Student: What is the target, and where does the binder sit?

Tutor: It is spore-associated protein A from Streptomycetaceae. An antibody Fv is modelled against a patch of strands and loops rich in aromatic and acidic residues.

Student: Here is the target sequence: MNGTYNGSCGAGYSEIDSLDISGYGRTFLTWNKSNGYNCVVTQKYGANDGPVALYYMTAWIQRTADGFEEEDKNLYRHYAGPVYANGRATCINWGGYVDDAPTGAYQFRSHCG

And the starting Fv: VH: EVQLVESGGGLVQPKGSLKLSCAASGFPFRHEYMNWVRQAPGKGLEWVARINPLSMGYVTYYADSVKDRFTISRDDSQSMLYLQMNNLKTEDTAMYYCVRGYPGYWGQGTSVTVSS VL: DIQMTQSPASLSASVGETVTITCRASGNIDNRLAWFQQKQGKSPQLLVYNANKLADGVPSRFSGSGSGTQYSLKINSLQPEDFGSYYCQHSYSLPYTFGGGTKLEIK

This is the structural model for those sequences.
Amino acid sequence: MNGTYNGSCGAGYSEIDSLDISGYGRTFLTWNKSNGYNCVVTQKYGANDGPVALYYMTAWIQRTADGFEEEDKNLYRHYAGPVYANGRATCINWGGYVDDAPTGAYQFRSHCG
Amino acid sequence: EVQLVESGGGLVQPKGSLKLSCAASGFPFRHEYMNWVRQAPGKGLEWVARINPLSMGYVTYYADSVKDRFTISRDDSQSMLYLQMNNLKTEDTAMYYCVRGYPGYWGQGTSVTVSS
Amino acid sequence: DIQMTQSPASLSASVGETVTITCRASGNIDNRLAWFQQKQGKSPQLLVYNANKLADGVPSRFSGSGSGTQYSLKINSLQPEDFGSYYCQHSYSLPYTFGGGTKLEIK
Repeated sequence: MNGTYNGSCGAGYSEIDSLDISGYGRTFLTWNKSNGYNCVVTQKYGANDGPVALYYMTAWIQRTADGFEEEDKNLYRHYAGPVYANGRATCINWGGYVDDAPTGAYQFRSHCG
Repeated sequence: EVQLVESGGGLVQPKGSLKLSCAASGFPFRHEYMNWVRQAPGKGLEWVARINPLSMGYVTYYADSVKDRFTISRDDSQSMLYLQMNNLKTEDTAMYYCVRGYPGYWGQGTSVTVSS
Repeated sequence: DIQMTQSPASLSASVGETVTITCRASGNIDNRLAWFQQKQGKSPQLLVYNANKLADGVPSRFSGSGSGTQYSLKINSLQPEDFGSYYCQHSYSLPYTFGGGTKLEIK
């Protein structure tokens, strides 16, 4: 089970990476060429993505050059985010979480450009 | 209601050690980054350390003034935040506050005095 | 590191007056700025976050403004309970840093 990006980052944002959250969900990294922004959305998938169940979920992004960060965290049915950071000429840290996964899924010093 | 209750402060000699605790309640502690902030008597505020939640890999950060001497840690099952302070110096004398996230909710503080 | 320059360091005012405290950041902090009030013997209490958002329970006579590197806290119609110390803090990047504080005293 691997989930498919739902488009919540909006027009102009295309998926460039994703990470599985221990089978509970998937966090997606997107990029907008025209404005240089990255965006993260974290989604449940499969049996965890039911219409009724609320899960504590996060999506987060951090710029390595200056430490700017943005996070969305709450009880959600389907997805957390979108959260955005200008990623031009910098590496980013990013990731997400879906309760009750044993750990979050994240990547540091990635997508430097 | 959010509550943060610090404990473990006291009088300690230079080069000594002390471990501060913060009992947290009223919010999903396991999902919050947590901080220690200190205030020397009659002085302003200084950020000391941060520990990220599980969702961000439990990464820790320290102010240069305490790096390699202090260790921040957490126990999510008991909703506890800790600060292990080693090789204490007189300039570490301060009220130490447990702070939830940012801009944060602050505890009432625990006093640390480092004096011969 | 981003440094916060807060002014004035002290301020005397009468009940009913309007005062403004300012913070300047040494680099852009993108509205990641908070204002705290600290009364003598107490811990700091959040007044404003994200530059202009009032924390729960804070009277509307408090307001925050600014962008980029320049930020202000305005207190309209001062009340007796407003006297104390005020601090700004940025959370744009680590380390978090505080302004030097403003002591607001009754004239």

How do they meet?

Tutor: Numbering each chain sequentially, VH loops CDR-H1 and CDR-H2 cover target Tyr56, Trp60, Tyr97 and Phe108, while VL gathers around target Phe68. All structures and binding effects here are computed rather than measured. Each variant is compared with its parent, the best design so far.

Student: Imagine changing only VL R32L. How does affinity compare?

Tutor: Predicted affinity is lower. Arg32 in CDR-L1 rests against target Phe68, and with leucine the complex has no reliable placement. A hydrophobic side chain alone seems insufficient beside that ring.

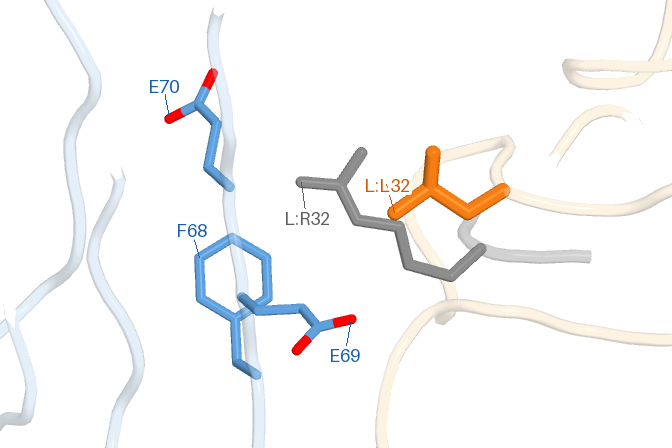
VL R32L near target Phe68, Glu69 and Glu70, with the old side chain gray, the new one orange and target residues blue. Throughout, dashed lines are the polar contacts of just the one model drawn; only those that persist from model to model count as bonds in the text.

Student: Is VH E32V with VL Y92F an upgrade or a downgrade?

Tutor: A predicted downgrade, with an uncertain pose. Valine cannot keep VH Glu32's salt bridge to target Lys73. Phenylalanine retains the ring that VL Tyr92 lays against target Phe68, but lacks the hydroxyl to hydrogen-bond with target Arg63. Either loss could matter.

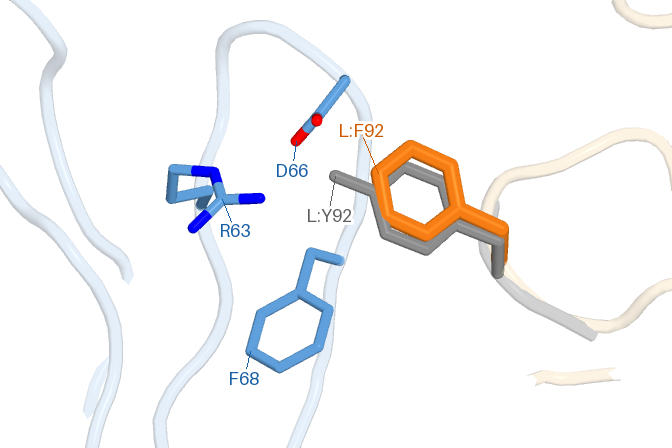
VL Y92F, superimposed on the parent's pose, near target Arg63, Asp66 and Phe68.

Student: Do VL R32T and Y92E hurt binding?

Tutor: Yes, they are predicted to. Both original side chains lean on target Phe68, and smaller, polar replacements probably cover it poorly, though their positions are unresolved.

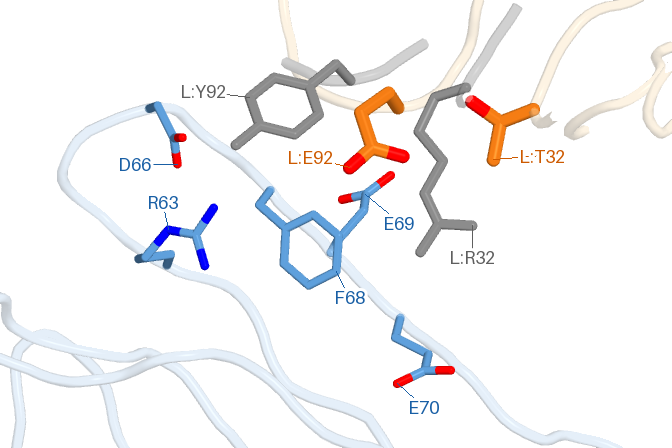
VL Y92E and R32T near target Arg63, Phe68 and Glu70.

Student: Suppose the only difference is VH Y33G.

Tutor: Expected affinity falls. Tyr33 in CDR-H1 only grazes target Glu69 and Glu71, so its contacts hardly explain why the pose becomes uncertain. Glycine may make the loop too flexible.

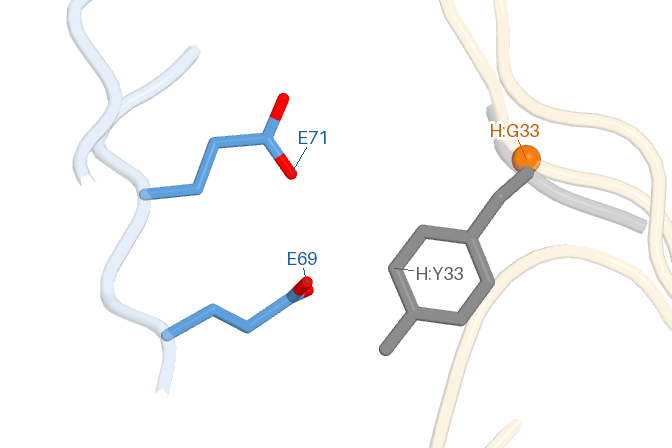
VH Y33G near target Glu69 and Glu71.

Student: Is VH R30K a step up or down?

Tutor: Neither; it is a predicted sideways move, and the parent stays. Arg30 forms salt bridges with target Asp99 and Asp100, whereas lysine finds no lasting partner. Those bridges apparently contribute little.

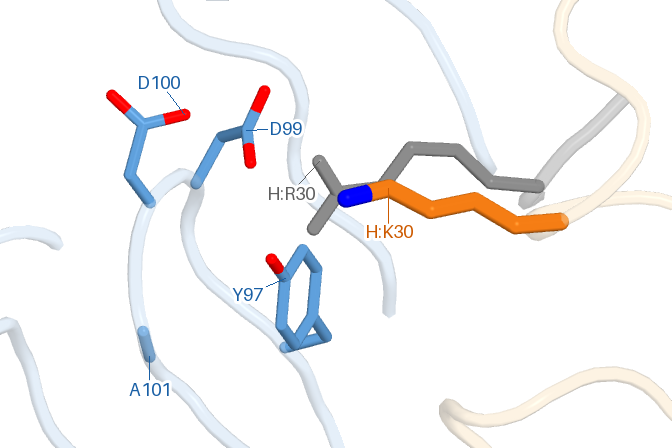
VH R30K near target Tyr97, Asp99 and Asp100.

Student: Does VL S93L do any harm?

Tutor: Yes, modelled binding weakens. Ser93 in CDR-L3 sits against target Gly67. Leucine may crowd that close approach to the backbone, but there is no dependable pose to confirm it.

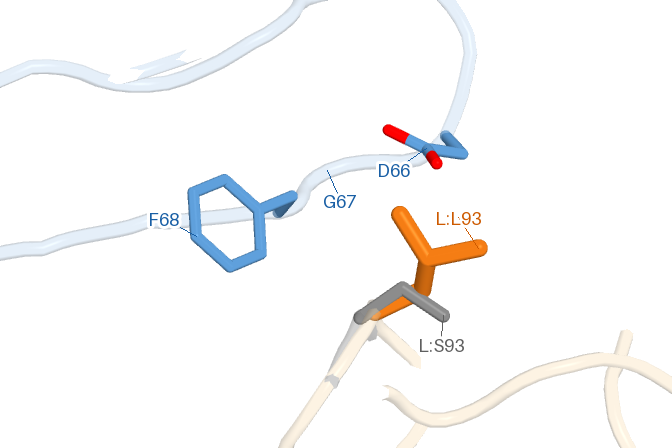
VL S93L, superimposed on the parent's pose, near target Asp66, Gly67 and Phe68.

Student: How does a variant with VH Y33W plus VL S93R and Y96L compare?

Tutor: It has lower predicted affinity and no settled placement. In the parent, both tyrosines brush target Glu69, and VL Ser93 meets target Gly67. Added bulk at VH 33 or VL 93, or the lost tyrosine at VL 96, could be responsible.

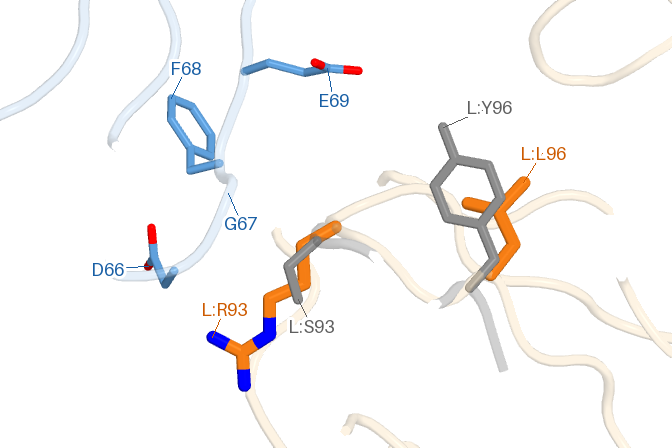
VL S93R and Y96L near target Asp66, Gly67 and Glu69.

Student: Upgrade or downgrade for VH G57A with VL R32G and Y92I?

Tutor: A computed downgrade, with the new contacts unclear. The VL mutations remove the side chains that meet target Phe68 and Arg63. VH Gly57 just reaches target Tyr106, and alanine might strain its loop, but the effects cannot be separated.

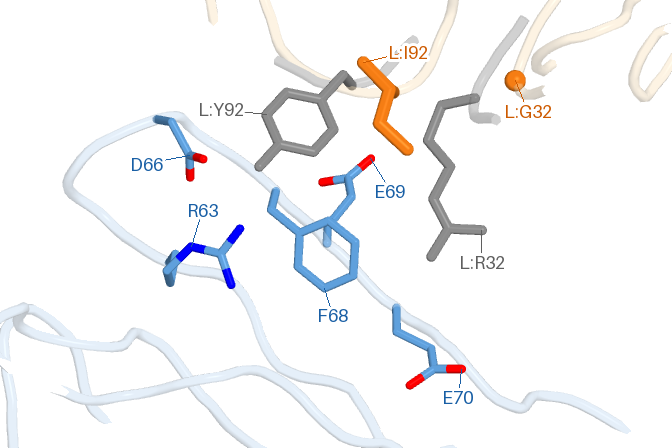
VL Y92I and R32G near target Arg63, Phe68 and Glu70.

Student: Does VH P53S with VL R32P hurt binding?

Tutor: No, it is predicted to help, and this becomes the parent. VH 53 has no persistent target contact before or after, and VL Pro32 gives up arginine's contact with target Phe68. The contacts do not explain the gain; removing one proline and adding another may alter loop shapes.

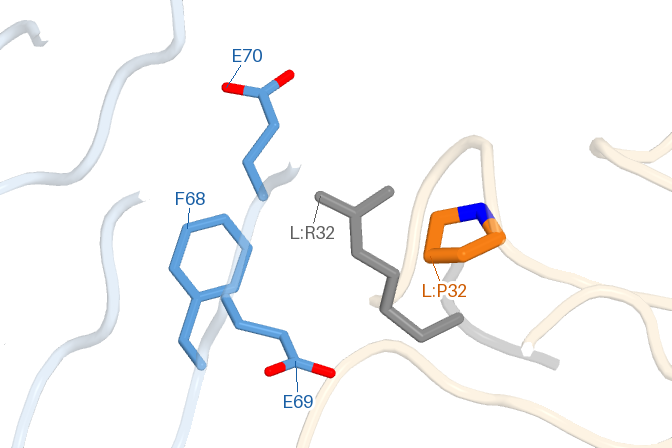
VL R32P near target Phe68, Glu69 and Glu70.

Student: Picture that parent with only VH Y102K. What happens to affinity?

Tutor: It is predicted to rise, and the mutation is kept. Tyr102 in CDR-H3 has no stable partner, but lysine forms a salt bridge with target Glu69. A long, positive side chain appears well suited to this acidic strand. VH Ser55 also gains a hydrogen bond to target Thr58.

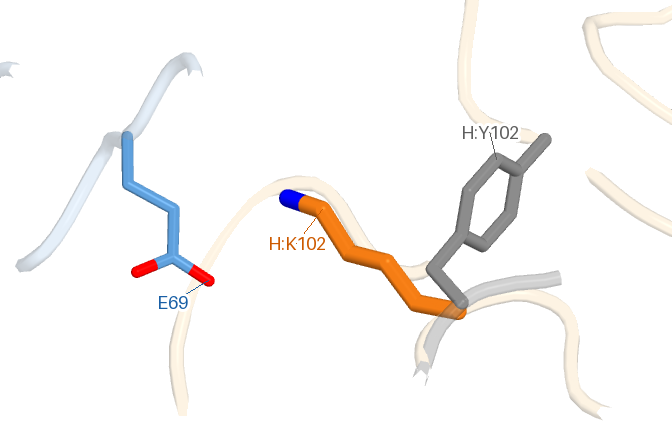
VH Y102K near target Glu69.

Student: Is VH N52T with VL P32R and L94F an upgrade or a downgrade?

Tutor: A predicted upgrade, and all three carry forward. Unlike proline, the restored VL Arg32 lies against target Phe68 and forms a salt bridge with Glu70. VL 94 goes from skimming target Asp66 to a backbone-to-backbone hydrogen bond with Gly67. VH 52 makes no consistent contact either way, and VH Ser55 loses its bond to target Thr58. No single mutation can take the credit.

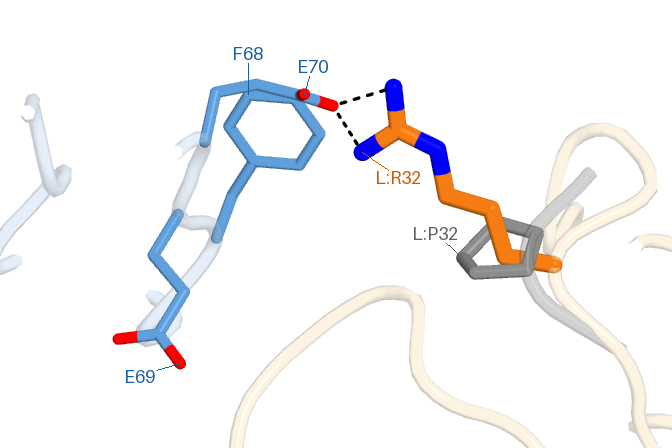
VL P32R near target Phe68, Glu69 and Glu70.

Student: Does VL Y96E hurt?

Tutor: Yes, predicted binding drops sharply. In this parent, Tyr96 hydrogen-bonds to target Glu69. Glutamate loses that bond and probably repels the acidic strand. A salt bridge gained between VH Arg30 and target Asp100, and the return of VH Ser55's bond to target Thr58, do not compensate.

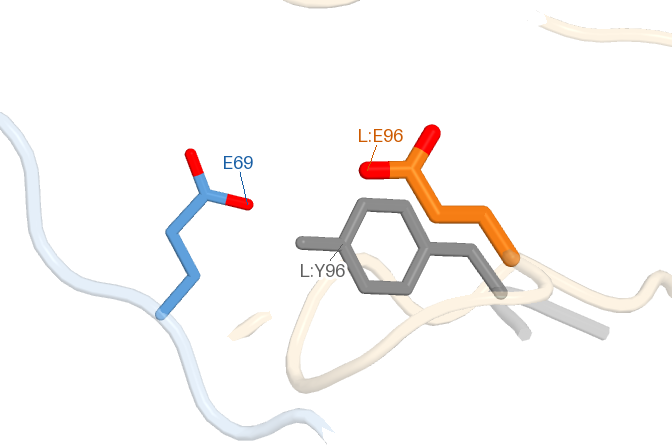
VL Y96E near target Glu69.

Student: Imagine VH V59T together with VL R32G. How does that compare?

Tutor: Computed affinity is roughly unchanged, so the parent stays. Threonine loosens the contact with target Phe108, and glycine abandons target Phe68 and Glu70, while VH Ser55 regains its bond to target Thr58. Either the effects offset each other or VL Arg32 matters less than its contacts suggest.

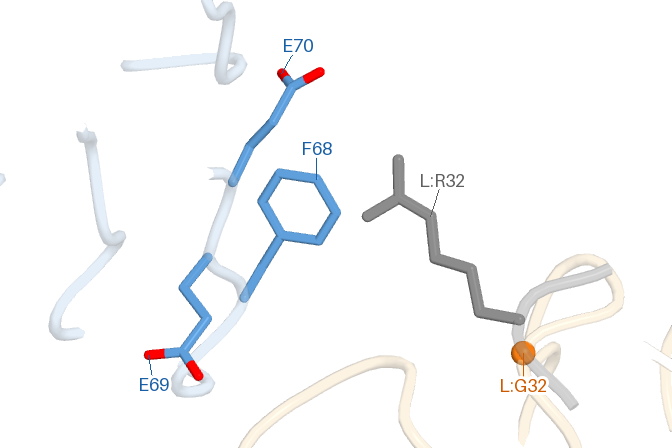
VL R32G near target Phe68, Glu69 and Glu70.

Student: Are VH E32G and L54A a step up or down?

Tutor: A large predicted step down, with no trustworthy pose. Glycine removes the charge that pairs with target Lys73, and alanine trims the leucine covering target Tyr97. Both contacts may be important, though neither is tested alone.

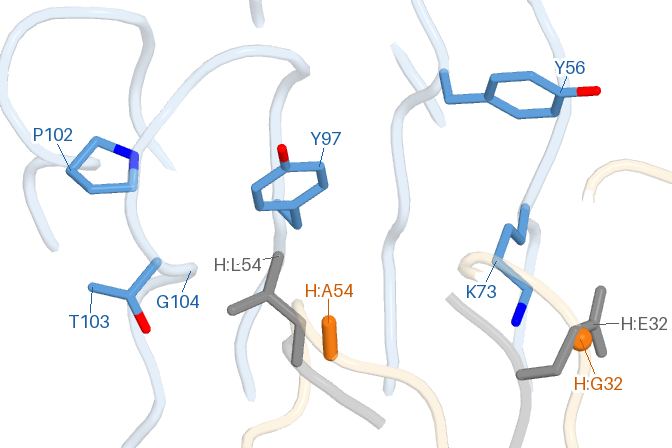
VH L54A and E32G near target Lys73, Tyr97 and Thr103.

Student: Does VH V59I with VL F94M harm binding?

Tutor: Yes, it is expected to. Isoleucine still meets target Phe108, while VL 94's backbone hydrogen bond moves from target Gly67 to Asp66. VL Tyr96 also loses its bond to target Glu69. CDR-L3 may shift, but these changes do not establish the cause.

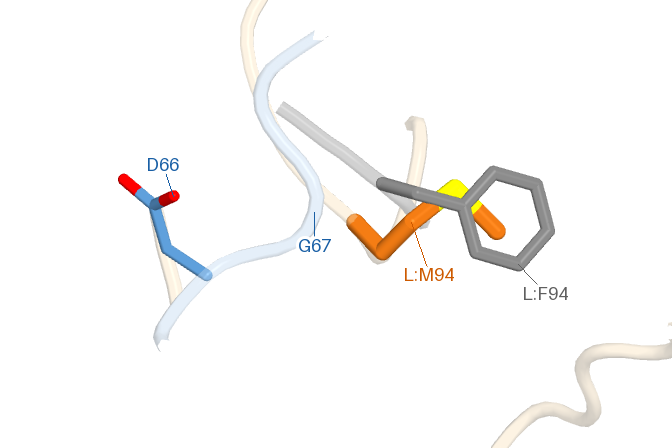
VL F94M near target Asp66 and Gly67.

Student: What about affinity with VH S55K plus VL S93D and Y96E?

Tutor: It is predicted to be far lower, and the pose is unresolved. VH Ser55 nestles against target Thr58 and Tyr97, with a backbone hydrogen bond to Trp60, so lysine may not fit. VL Asp93 would put an acid beside target Asp66. VL Y96E, which removes the bond to target Glu69, is already very costly alone.

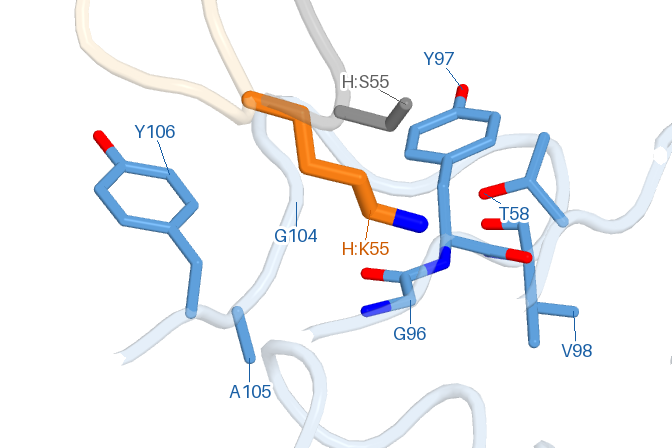
VH S55K, superimposed on the parent's pose, near target Thr58, Tyr97 and Tyr106.

Student: Is VH Y33S with V59A an upgrade or a downgrade?

Tutor: A predicted upgrade, making it the new parent. Serine gives up a faint contact with target Glu71, while alanine still touches target Phe108. VH Met56 now reaches target Glu69, VH Lys102 hydrogen-bonds to that residue's backbone, and VH Ser55 bonds to target Thr58. VL Phe94 and Tyr96 lose their bonds to target Gly67 and Glu69, respectively. Smaller side chains may let VH settle closer, with serine avoiding the flexibility of glycine at 33.

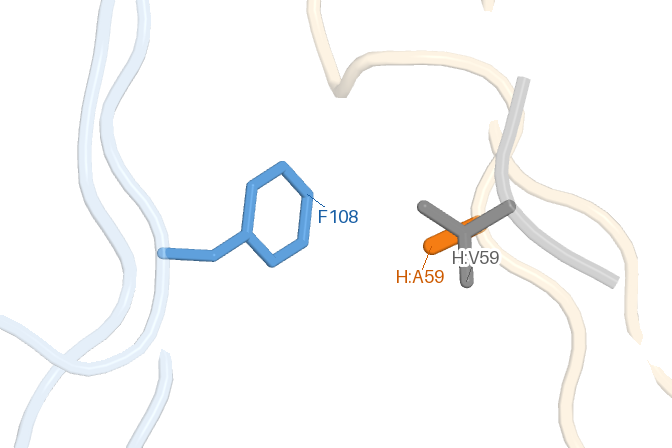
VH V59A near target Phe108.

Student: Do VH M56K and G57S hurt binding?

Tutor: Yes, severely in the prediction, leaving no clear placement. Met56 lies against target Trp60 and Glu69. Lysine might pair with the acid, but it probably suits the tryptophan surface less well than uncharged methionine. Serine could also disturb the loop at Gly57, beside target Tyr106.

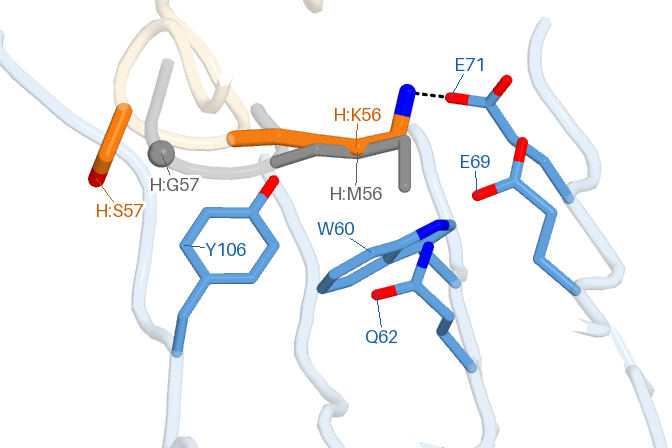
VH M56K and G57S near target Trp60, Glu69 and Tyr106.

Student: Which design is best overall?

Tutor: The one carrying VH Y33S, N52T, P53S, V59A and Y102K with VL L94F. Its predicted binding is far better than the starting design's, and its interface is confidently modelled. Its sequence is: VH: EVQLVESGGGLVQPKGSLKLSCAASGFPFRHESMNWVRQAPGKGLEWVARITSLSMGYATYYADSVKDRFTISRDDSQSMLYLQMNNLKTEDTAMYYCVRGKPGYWGQGTSVTVSS VL: DIQMTQSPASLSASVGETVTITCRASGNIDNRLAWFQQKQGKSPQLLVYNANKLADGVPSRFSGSGSGTQYSLKINSLQPEDFGSYYCQHSYSFPYTFGGGTKLEIK

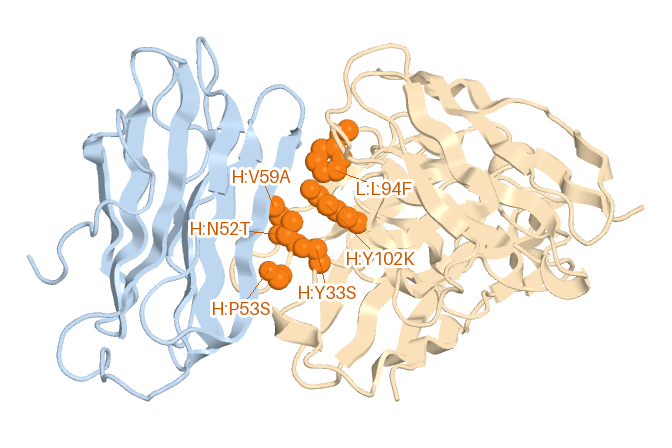
The whole final complex, with the target pale blue, the binder pale orange and side chains that differ from the start as orange spheres.

Student: So what does this target want from a binder?

Tutor: The predictions favor close, mostly uncharged coverage of its aromatic residues. VH His31 and Leu54 cover target Tyr97, a small polar VH Ser55 meets target Thr58, and VH Met56 covers target Trp60. Alanine at VH 59 is enough for target Phe108, and framework VH Tyr61 hydrogen-bonds to target Gln62.

They also favor complementary charges: VH Glu32 opposite target Lys73, and VH Arg50 and Lys102 at target Glu69. That lysine is the only improvement isolated to one mutation. In VL, they favor Tyr92 against target Arg63 and Phe68, with a small Ser93 and with Phe94 along target Asp66 and Gly67. VL Arg32 reaches target Phe68 and Glu70, although it is replaceable in some combinations.

The clearest thing to avoid is glutamate at VL 96, facing the acidic strand. Leucine at VL 32 or 93 and glycine at VH 33 also lower predicted affinity. Combined mutations further caution against stripping VH Glu32 and Leu54, replacing VL Tyr92, or putting lysine at VH 55 or 56.